Designing an antibody against a bacterial DUF1272 domain-containing protein

The antibody Fv in this study covered a patch of strands and loops on a bacterial DUF1272 domain-containing protein. That surface offered aromatic and aliphatic side chains, accessible backbone groups and charges of both signs. All structures and binding changes described here were predicted by computation, and none was observed experimentally.

Target sequence: MKVLLRSKITCSECGHQKEEEMPTNACQFFYYCESCGMLLRPKAGDCCVFCSYGSVPCPPVQQGSCAC

Starting design: VH: QVQLVQSGAEVKKPGSSVKVSCKASGGTLSKGTIGWVRQAPGQGLEWVGSVLLLSGRTNYARKFQGRVTITADKSSNIAYMELTSLRFEDTAVYYCAREEYYNVIVDGRLVPSAKQVWGQGTTVTVSS VL: QSALTQPPSASGSPGQSVTISCTGTYNDDDDDTYVSWYQQHAGKVPKLMIFEDSNRPSGVPDRFSGSKSGNTASLTVSGLQAEDEADYYCSSYDHSTLSQVFGGGTKLTVL

Predicted starting complex, target first:
Amino acid sequence: MKVLLRSKITCSECGHQKEEEMPTNACQFFYYCESCGMLLRPKAGDCCVFCSYGSVPCPPVQQGSCAC
Amino acid sequence: QVQLVQSGAEVKKPGSSVKVSCKASGGTLSKGTIGWVRQAPGQGLEWVGSVLLLSGRTNYARKFQGRVTITADKSSNIAYMELTSLRFEDTAVYYCAREEYYNVIVDGRLVPSAKQVWGQGTTVTVSS
Amino acid sequence: QSALTQPPSASGSPGQSVTISCTGTYNDDDDDTYVSWYQQHAGKVPKLMIFEDSNRPSGVPDRFSGSKSGNTASLTVSGLQAEDEADYYCSSYDHSTLSQVFGGGTKLTVL
């Protein structure tokens, strides 16, 4: 499977969107919105911030890993 | 390395107002949230409210709605809490605080971590 | 705002384990609620011991552990030491409303 490395993250507070390059083998838990400064965290049940707020989930999840 | 330094102790009369400052040094607070927590003598911790430093958006505990204003000056890295119509029960130590959340690499994986910073506290005494 | 209930006191002997409960930490279907635990020694500022329900900041001993199940969060202190004698507060943060609330605190005594 082709792993997508970029994901458009949407801030839950202000709606600001930014395309980010995700860590290739890791799950990122915390993300600060560059516009309003809000801290984003994974929602319950999600392993990374991109799974919760991104257009594309983190690489480990794309590859079927539960090891986030 | 970020430190939060608060303004000095205040003695106020009932019905007056107090404005406490909280200055970040050794780093920037251009992103994130400053929270305000108070502790009356012999009592527990009580959340007063918070401000997002970049946007200026605030949220206040219901108990303080209408009496508290929390602001931030992004250019100076200073947050303020103003409490009006002071009562004897507002006597407390007022803390500003920030929890900084970040990811650390451990064995090639990102692991969640946190660091907290509290101001030294500002004693506000409401007395006749 | 939600209320958080803690026992007013807890005690244990050196080397034992003590668990402090915190009830009312989240709404049933709310995945935006996060629990933290703070330690406060007399005359000192509070210190973060647990964040995001169960994580420890750097420098906090692994004998401090947190968990959340149902509407109750727990802080467990194992291998009790004299310096663990302090007040402990749970806190619930609701990310959707940006609201925080503290529990009433638990005075932990090491016998």

Residues are numbered sequentially along each chain, without an antibody numbering scheme. At the start, heavy-chain CDR-H3 lay across target Ala26 to Phe30 and reached Tyr32 and Leu39. CDR-H2 covered target Glu34 to Met38 and paired with Glu13, while the light chain met target Phe30, Leu39 and Arg41. Each round mutated the best design so far, the incumbent, and was compared with it.

1. The first round combined light-chain E52Q, Y93T and L98Y. Glu52, in CDR-L2, had touched target Phe30 and formed a salt bridge with target Arg41; the two CDR-L3 residues had no lasting contacts. Predicted binding was essentially unchanged, and the starting design remained the incumbent. Gln52 kept Phe30 but lost the salt bridge. Tyr98 lay against target Met38 and Leu39 and hydrogen-bonded to the Leu39 backbone, while light-chain His95 gained a bond to the Arg41 backbone. These gains may have offset the lost charge pair.

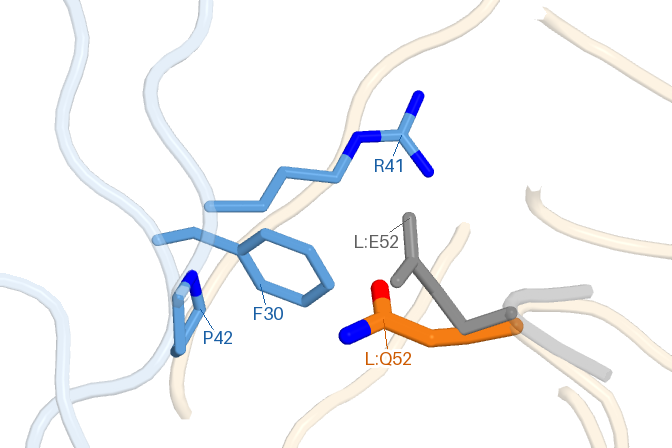
Light-chain E52Q is shown with the old side chain gray, the new one orange, and target Phe30, Arg41 and Pro42 blue. Only one of the repeated predictions is pictured each time, with dashes for its possible hydrogen bonds; the text follows the consensus of the predictions, so the two can differ.

2. Heavy-chain L52Y, L54W and R57A all fell in CDR-H2. Leu52 had rested on target Met38, Leu54 had covered target Glu34 to Gly37, and Arg57 had paired with target Glu13. Computed binding went down sharply, and the mutations were dropped. The variant could not be placed reliably on the target. Alanine cannot make a salt bridge, and the large rings may also have crowded the site.

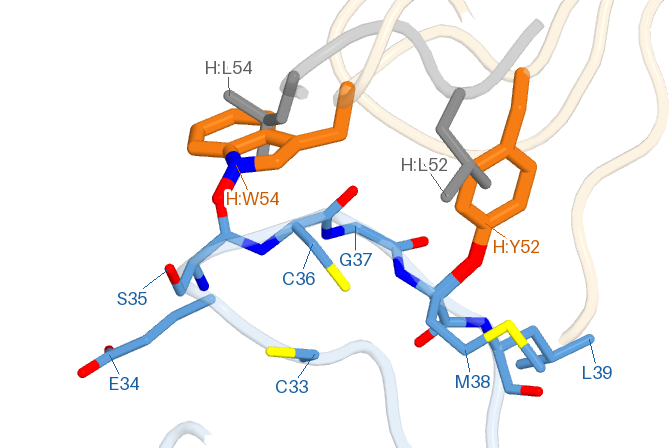
Heavy-chain L54W and L52Y are shown beside target Cys33 to Leu39.

3. This round joined heavy-chain S55L and Y101V to light-chain Y34R. Ser55 had touched target Cys36, and Tyr34, in CDR-L1, target Arg41. Tyr101, in CDR-H3, had lain against target Phe30 and Leu39, its backbone hydrogen-bonded to target Tyr32. By the model, the variant was less likely to bind, and it was set aside. Its contacts were uncertain, but valine may have been too short to replace the ring, and the new arginine may have repelled Arg41.

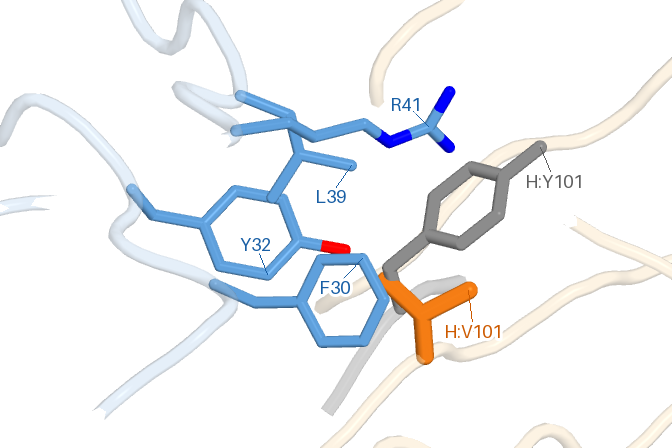
Heavy-chain Y101V is shown with target Phe30, Tyr32, Leu39 and Arg41.

4. Heavy-chain L54Q, Y101R and Y102K replaced the leucine over target Glu34 to Gly37, the ring against target Phe30 and Leu39, and a neighbor that grazed Phe30. Predicted binding was reduced, so the incumbent stayed. No dependable structure of the complex emerged. Polar and charged side chains plausibly made poor substitutes where the packing had been largely nonpolar.

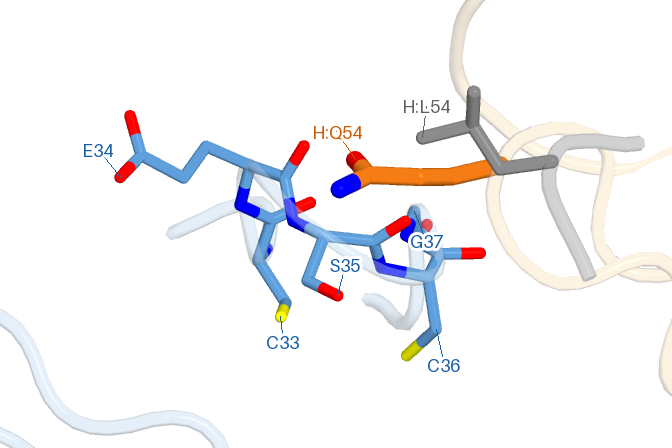
Heavy-chain L54Q is overlaid on the earlier pose, beside target Cys33 to Gly37.

5. Heavy-chain S55R and Y101R came with light-chain Y34D. The serine had contacted target Cys36, the heavy-chain tyrosine target Phe30, Tyr32 and Leu39, and the light-chain tyrosine target Arg41. The set was predicted to be very harmful and was discarded. The binding geometry was unresolved. Although aspartate could in principle pair with Arg41, burying several new charges while removing both rings probably cost too much.

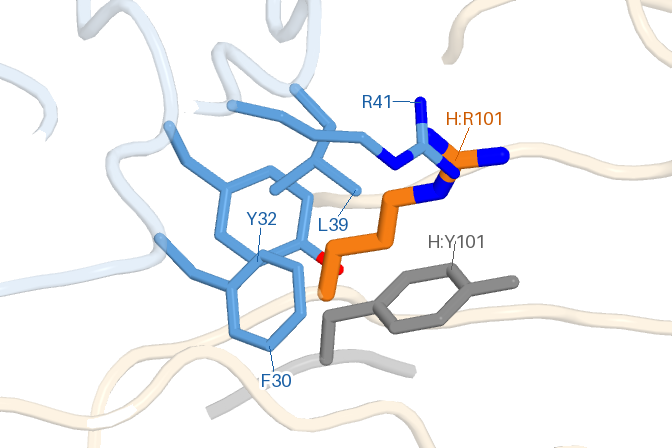
Heavy-chain Y101R is overlaid on the earlier pose, among target Phe30, Tyr32, Leu39 and Arg41.

6. Heavy-chain N103K and R109K were tried with light-chain L98F. Of the old residues, only Asn103, in CDR-H3, had engaged the target steadily, touching Phe30 and hydrogen-bonding to the backbone of Phe29 and Phe30. Computed binding fell a long way, and the incumbent stood. No new contacts could be assigned with confidence. Lysine may have been too long to reproduce the asparagine's close bonds to the backbone.

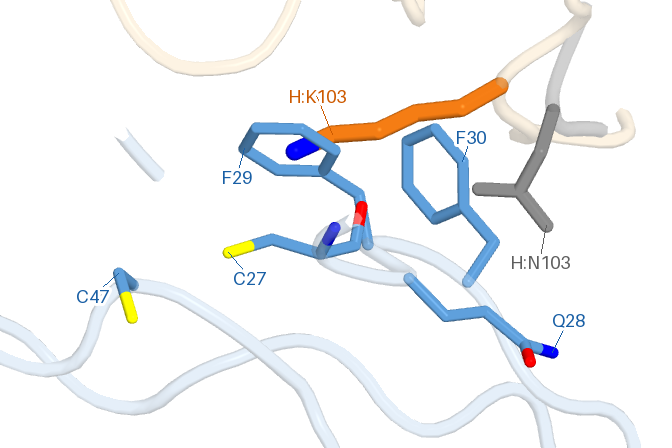
Heavy-chain N103K is superimposed on the earlier pose, near target Cys27 to Phe30 and Cys47.

7. Heavy-chain R57Y was paired with light-chain Y93L. Arg57 had formed the salt bridge to target Glu13, whereas Tyr93 had no regular partner on the target. The model made this variant much less likely to bind, and it was not kept. Its placement was unreliable. As in round 2, loss of the salt bridge was a plausible cause, though Tyr93 might have supported the antibody's own loops.

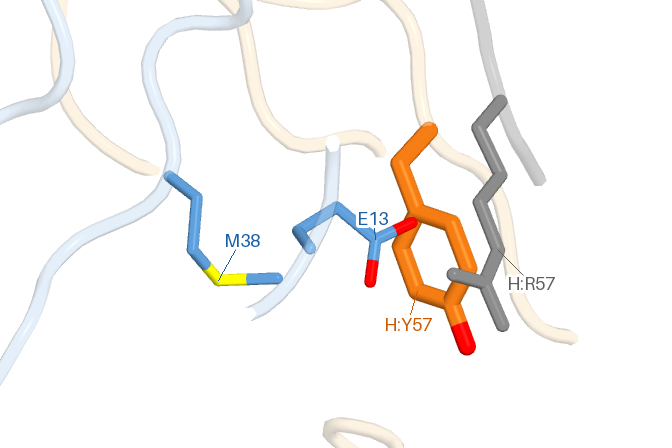
Heavy-chain R57Y is laid onto the earlier pose, with target Glu13 and Met38.

8. Heavy-chain N103V and R109L changed the asparagine bonded to the backbone of target Phe29 and Phe30, and an arginine with no persistent contact. Predicted binding was reduced, and both were dropped. Val103 only brushed the two phenylalanines. Heavy-chain Leu110 lost target Gln28, although heavy-chain Lys31 gained target Tyr32. A valine side chain cannot form hydrogen bonds, which likely explained much of the decline.

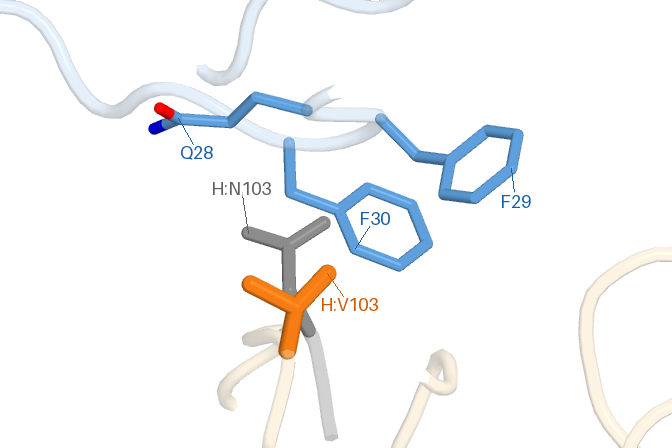
Heavy-chain N103V is shown beside target Gln28, Phe29 and Phe30.

9. Heavy-chain L52A shortened the side chain on target Met38, and light-chain F51W enlarged a framework residue on target Phe30. Together they were predicted to be harmful, leaving the incumbent in place. The model settled on no clear arrangement. A gap beside Met38, crowding at Phe30, or both could have been responsible.

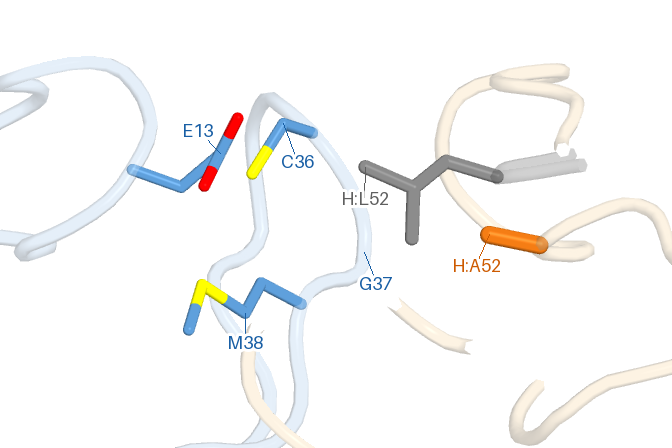
Heavy-chain L52A is shown with target Glu13, Cys36, Gly37 and Met38.

10. This round introduced heavy-chain K31R and N103D. Lys31, in CDR-H1, had made no stable contact, while Asn103 had bonded to the backbone of target Phe29 and Phe30. Predicted binding was improved, and the variant became the incumbent. Arg31 rested on target Tyr32. Asp103 kept the backbone bonds and now lay against target Gln28 and Phe29. Aspartate is about the size of asparagine, and its charge may have strengthened bonds to backbone NH groups, but this round did not separate the two mutations.

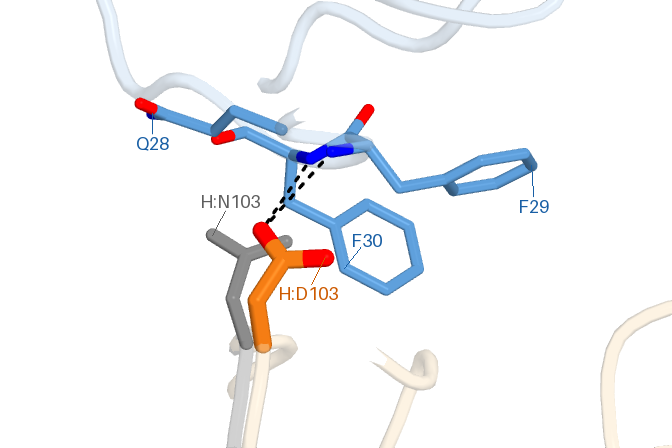
Heavy-chain N103D is shown beside target Gln28, Phe29 and Phe30.

11. Heavy-chain R31K, a reversion, was combined with light-chain D31G in CDR-L1. The arginine had touched target Tyr32, and the aspartate target Ala44. Computed binding held about level, so the incumbent was retained. Lys31 also reached Tyr32, while Gly31 lost the Ala44 contact. That contact seemed dispensable, and the tolerance for lysine suggested that heavy-chain Asp103 had mattered more in round 10.

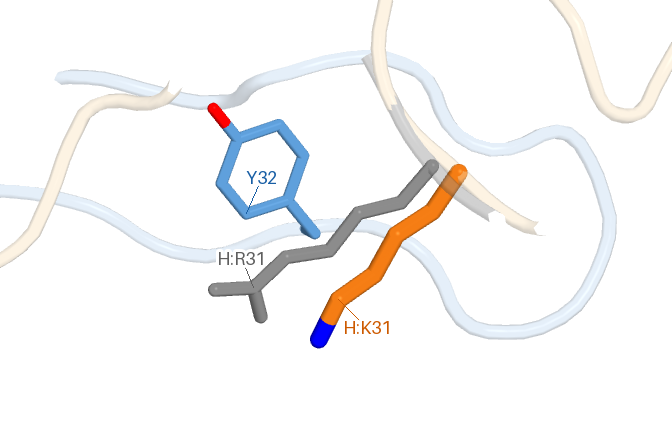
Heavy-chain R31K is shown next to target Tyr32.

12. Heavy-chain R31W, E100I and Y101L clustered around target Tyr32. Arg31 had leaned on it, Glu100 had grazed it, and Tyr101 had bonded to it through the backbone while covering target Phe30 and Leu39. Predicted binding was greatly reduced, and the set was rejected. No trustworthy complex was obtained. The result fitted a need for a ring at heavy-chain position 101, although tryptophan's bulk or the lost charges could also have contributed.

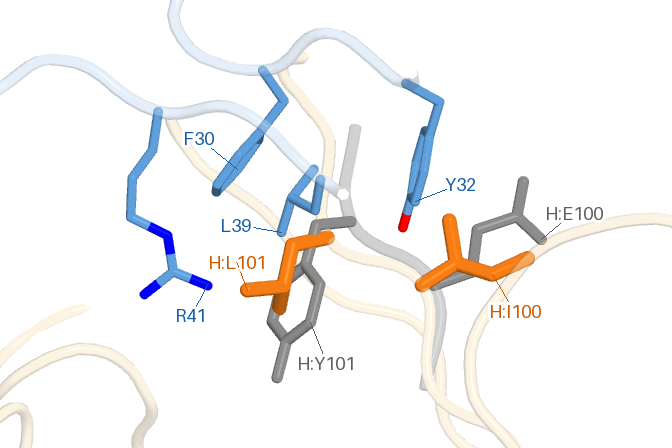
Heavy-chain Y101L and E100I are overlaid on the earlier pose, with target Phe30, Tyr32, Leu39 and Arg41.

13. Heavy-chain E99T and I105Y, in CDR-H3, accompanied light-chain Q100E in CDR-L3. Glu99 had only skimmed target Tyr32, and the others had no consistent contact. Computed binding went up, and all three passed into the new incumbent. Thr99 still skimmed Tyr32, Tyr105 lightly touched target Pro23 and Ala26, and light-chain Glu100 found no steady partner. Elsewhere, heavy-chain Leu54 regained target Glu34, and heavy-chain Ser55 hydrogen-bonded to the backbone of target Cys36. The mutated residues' own contacts hardly explained the gain; the antibody may have settled slightly differently.

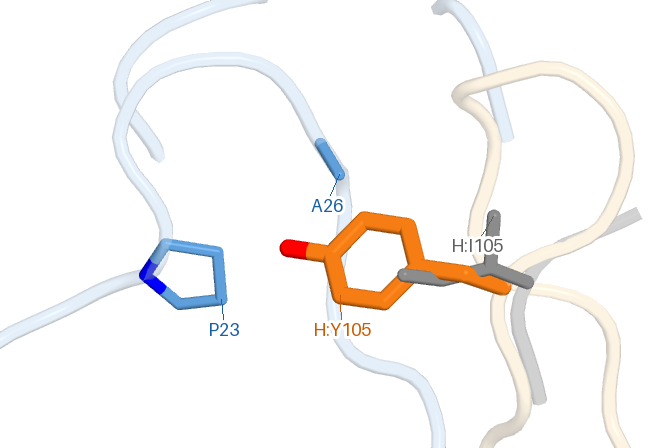
Heavy-chain I105Y is shown near target Pro23 and Ala26.

14. Heavy-chain L54V and D103F altered the leucine spanning target Glu34 to Gly37 and the aspartate bonded to the backbone of target Phe29 and Phe30. By the model, this variant was far less likely to bind, and it was abandoned. Its contacts could not be established. Phenylalanine lacks the oxygens that made those bonds, a likely problem, and the shorter valine may have covered less of the target.

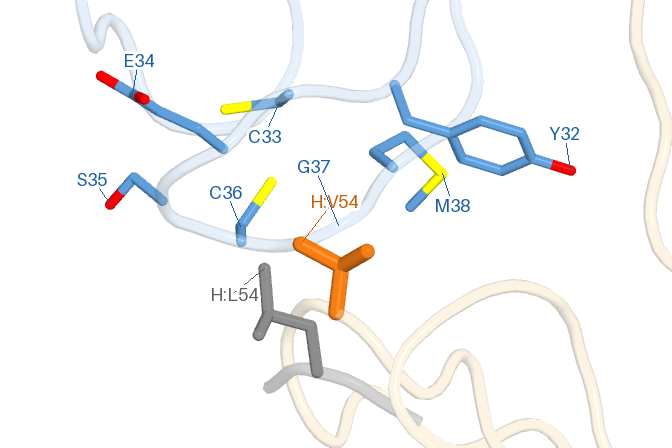
Heavy-chain L54V is superimposed on the earlier pose, beside target Tyr32 to Met38.

15. Heavy-chain D103R and L110I both lay in CDR-H3. Asp103 had engaged target Gln28 to Phe30, and Leu110 had nestled against target Pro23 and Ala26 to Gln28. The pair was predicted to be strongly harmful, and the incumbent remained. The complex was poorly defined. A long, positive arginine probably could not replace a short hydrogen-bond acceptor, and isoleucine's different branching may have added to the cost.

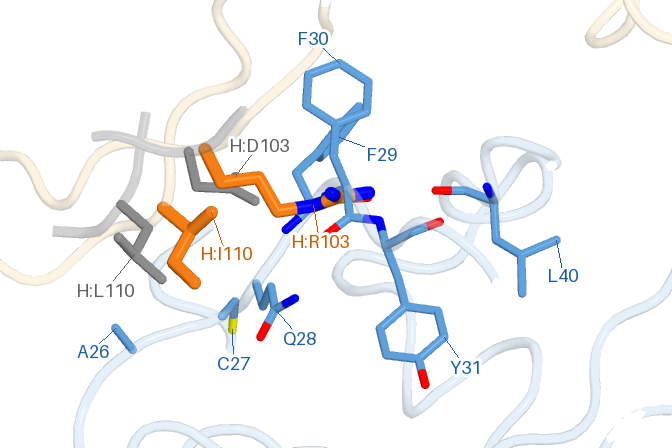
Heavy-chain L110I and D103R are laid onto the earlier pose, with target Ala26 to Tyr31 and Leu40.

16. Heavy-chain R31S, G32T and Y102I came next. Arg31 had rested on target Tyr32, Gly32 had brushed the same residue, and Tyr102 had made glancing contact with target Phe30. Computed binding went down, and none was carried forward. Ser31 still met Tyr32 and Ile102 still grazed Phe30, while Thr32 had no lasting contact. Such small differences left the result unexplained, though replacing glycine might have strained CDR-H1.

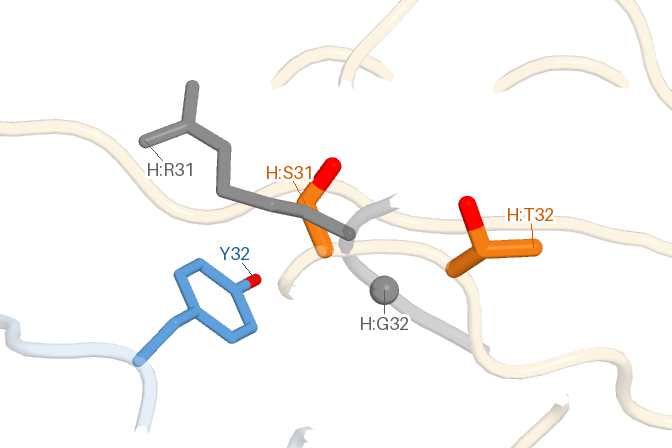
Heavy-chain R31S and G32T are shown with target Tyr32.

17. Heavy-chain L52G and G108Y removed a side chain lying on target Gly37 and Met38 and added one where glycine had skimmed target Asn25. Predicted binding was much reduced, so the incumbent stayed. Gly52 lost the leucine's contacts, and Tyr108 merely brushed target Asn25 and Ala26. Heavy-chain Gly32 gained a backbone-to-backbone bond with target Gly37, but heavy-chain Leu54 lost target Glu34 and heavy-chain Ser55 its bond to target Cys36. Removing the leucine probably loosened the fit of CDR-H2.

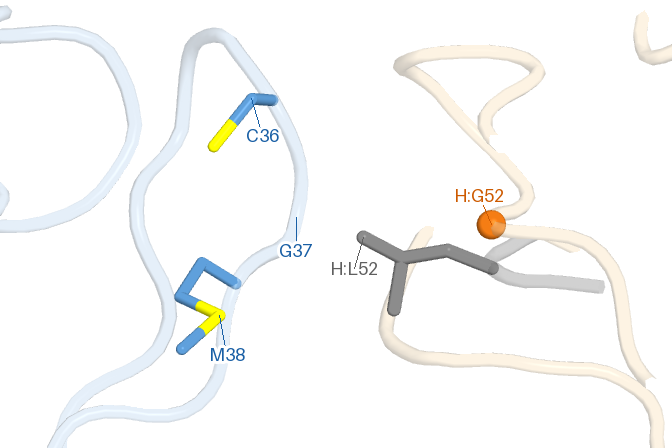
Heavy-chain L52G is shown beside target Cys36, Gly37 and Met38.

18. Heavy-chain R31K and Y101F were combined with light-chain S99D. Arg31 had touched target Tyr32, Tyr101 had engaged target Phe30, Tyr32 and Leu39, and Ser99 had no regular contact. The mutations were predicted to be harmless but brought no clear gain, and the incumbent was kept. Lys31 and Phe101 preserved the old contacts, including the backbone hydrogen bond, and Asp99 added none. The ring at position 101 therefore seemed to matter more than its hydroxyl.

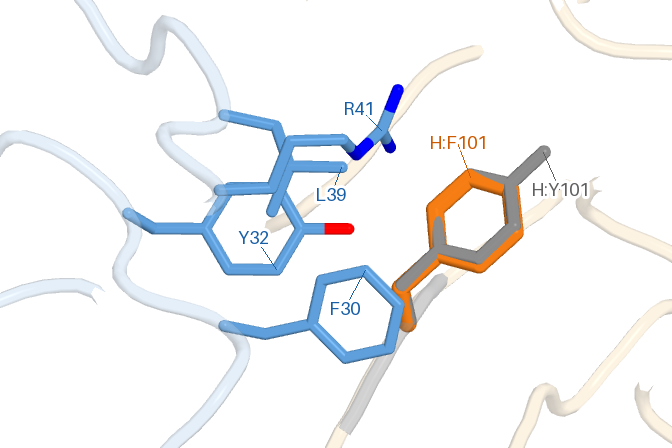
Heavy-chain Y101F is shown among target Phe30, Tyr32, Leu39 and Arg41.

The best design overall was the incumbent from round 13, carrying heavy-chain K31R, E99T, N103D and I105Y with light-chain Q100E. Its predicted binding was greatly improved over the start, and its interface was modelled with confidence.

Final design: VH: QVQLVQSGAEVKKPGSSVKVSCKASGGTLSRGTIGWVRQAPGQGLEWVGSVLLLSGRTNYARKFQGRVTITADKSSNIAYMELTSLRFEDTAVYYCARTEYYDVYVDGRLVPSAKQVWGQGTTVTVSS VL: QSALTQPPSASGSPGQSVTISCTGTYNDDDDDTYVSWYQQHAGKVPKLMIFEDSNRPSGVPDRFSGSKSGNTASLTVSGLQAEDEADYYCSSYDHSTLSEVFGGGTKLTVL

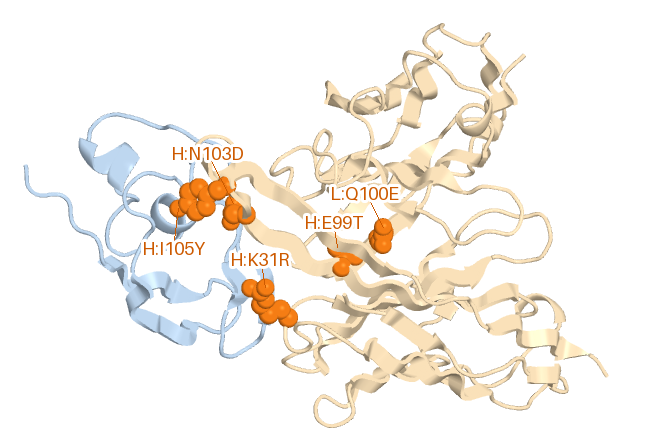
The whole final complex is shown with the target pale blue, the binder pale orange, and side chains that differ from the start as orange spheres.

For this target, the predictions favored a CDR-H3 that combined nonpolar packing with hydrogen bonds to the target backbone. Heavy-chain position 101 suited tyrosine or phenylalanine against target Phe30 and Leu39; variants carrying valine, leucine or arginine there all fared worse. Heavy-chain position 103 suited a short acceptor, asparagine or probably better aspartate, facing the backbone of target Phe29 and Phe30. Variants with hydrophobic or long, positive residues there were disfavored. Heavy-chain Leu110 and Pro112 completed the cover of that target loop, and either arginine or lysine at heavy-chain position 31 served against target Tyr32.

In CDR-H2, the predictions favored keeping heavy-chain Leu52 and Leu54 over target Glu34 to Met38, the small, polar Ser55 at target Cys36, and the positive Arg57 opposite target Glu13. Light-chain Tyr34, Phe51, Glu52 and His95 lined target Phe30, Leu39 and Arg41, although the Glu52 salt bridge appeared replaceable when other contacts were gained. Because every round changed several residues, these preferences remained inferences. The changes to avoid, by the model, were shrinking or enlarging the CDR-H2 leucines, removing the partner of target Glu13, putting charges in place of contacting rings, and giving up the hydrogen bonds to the target backbone.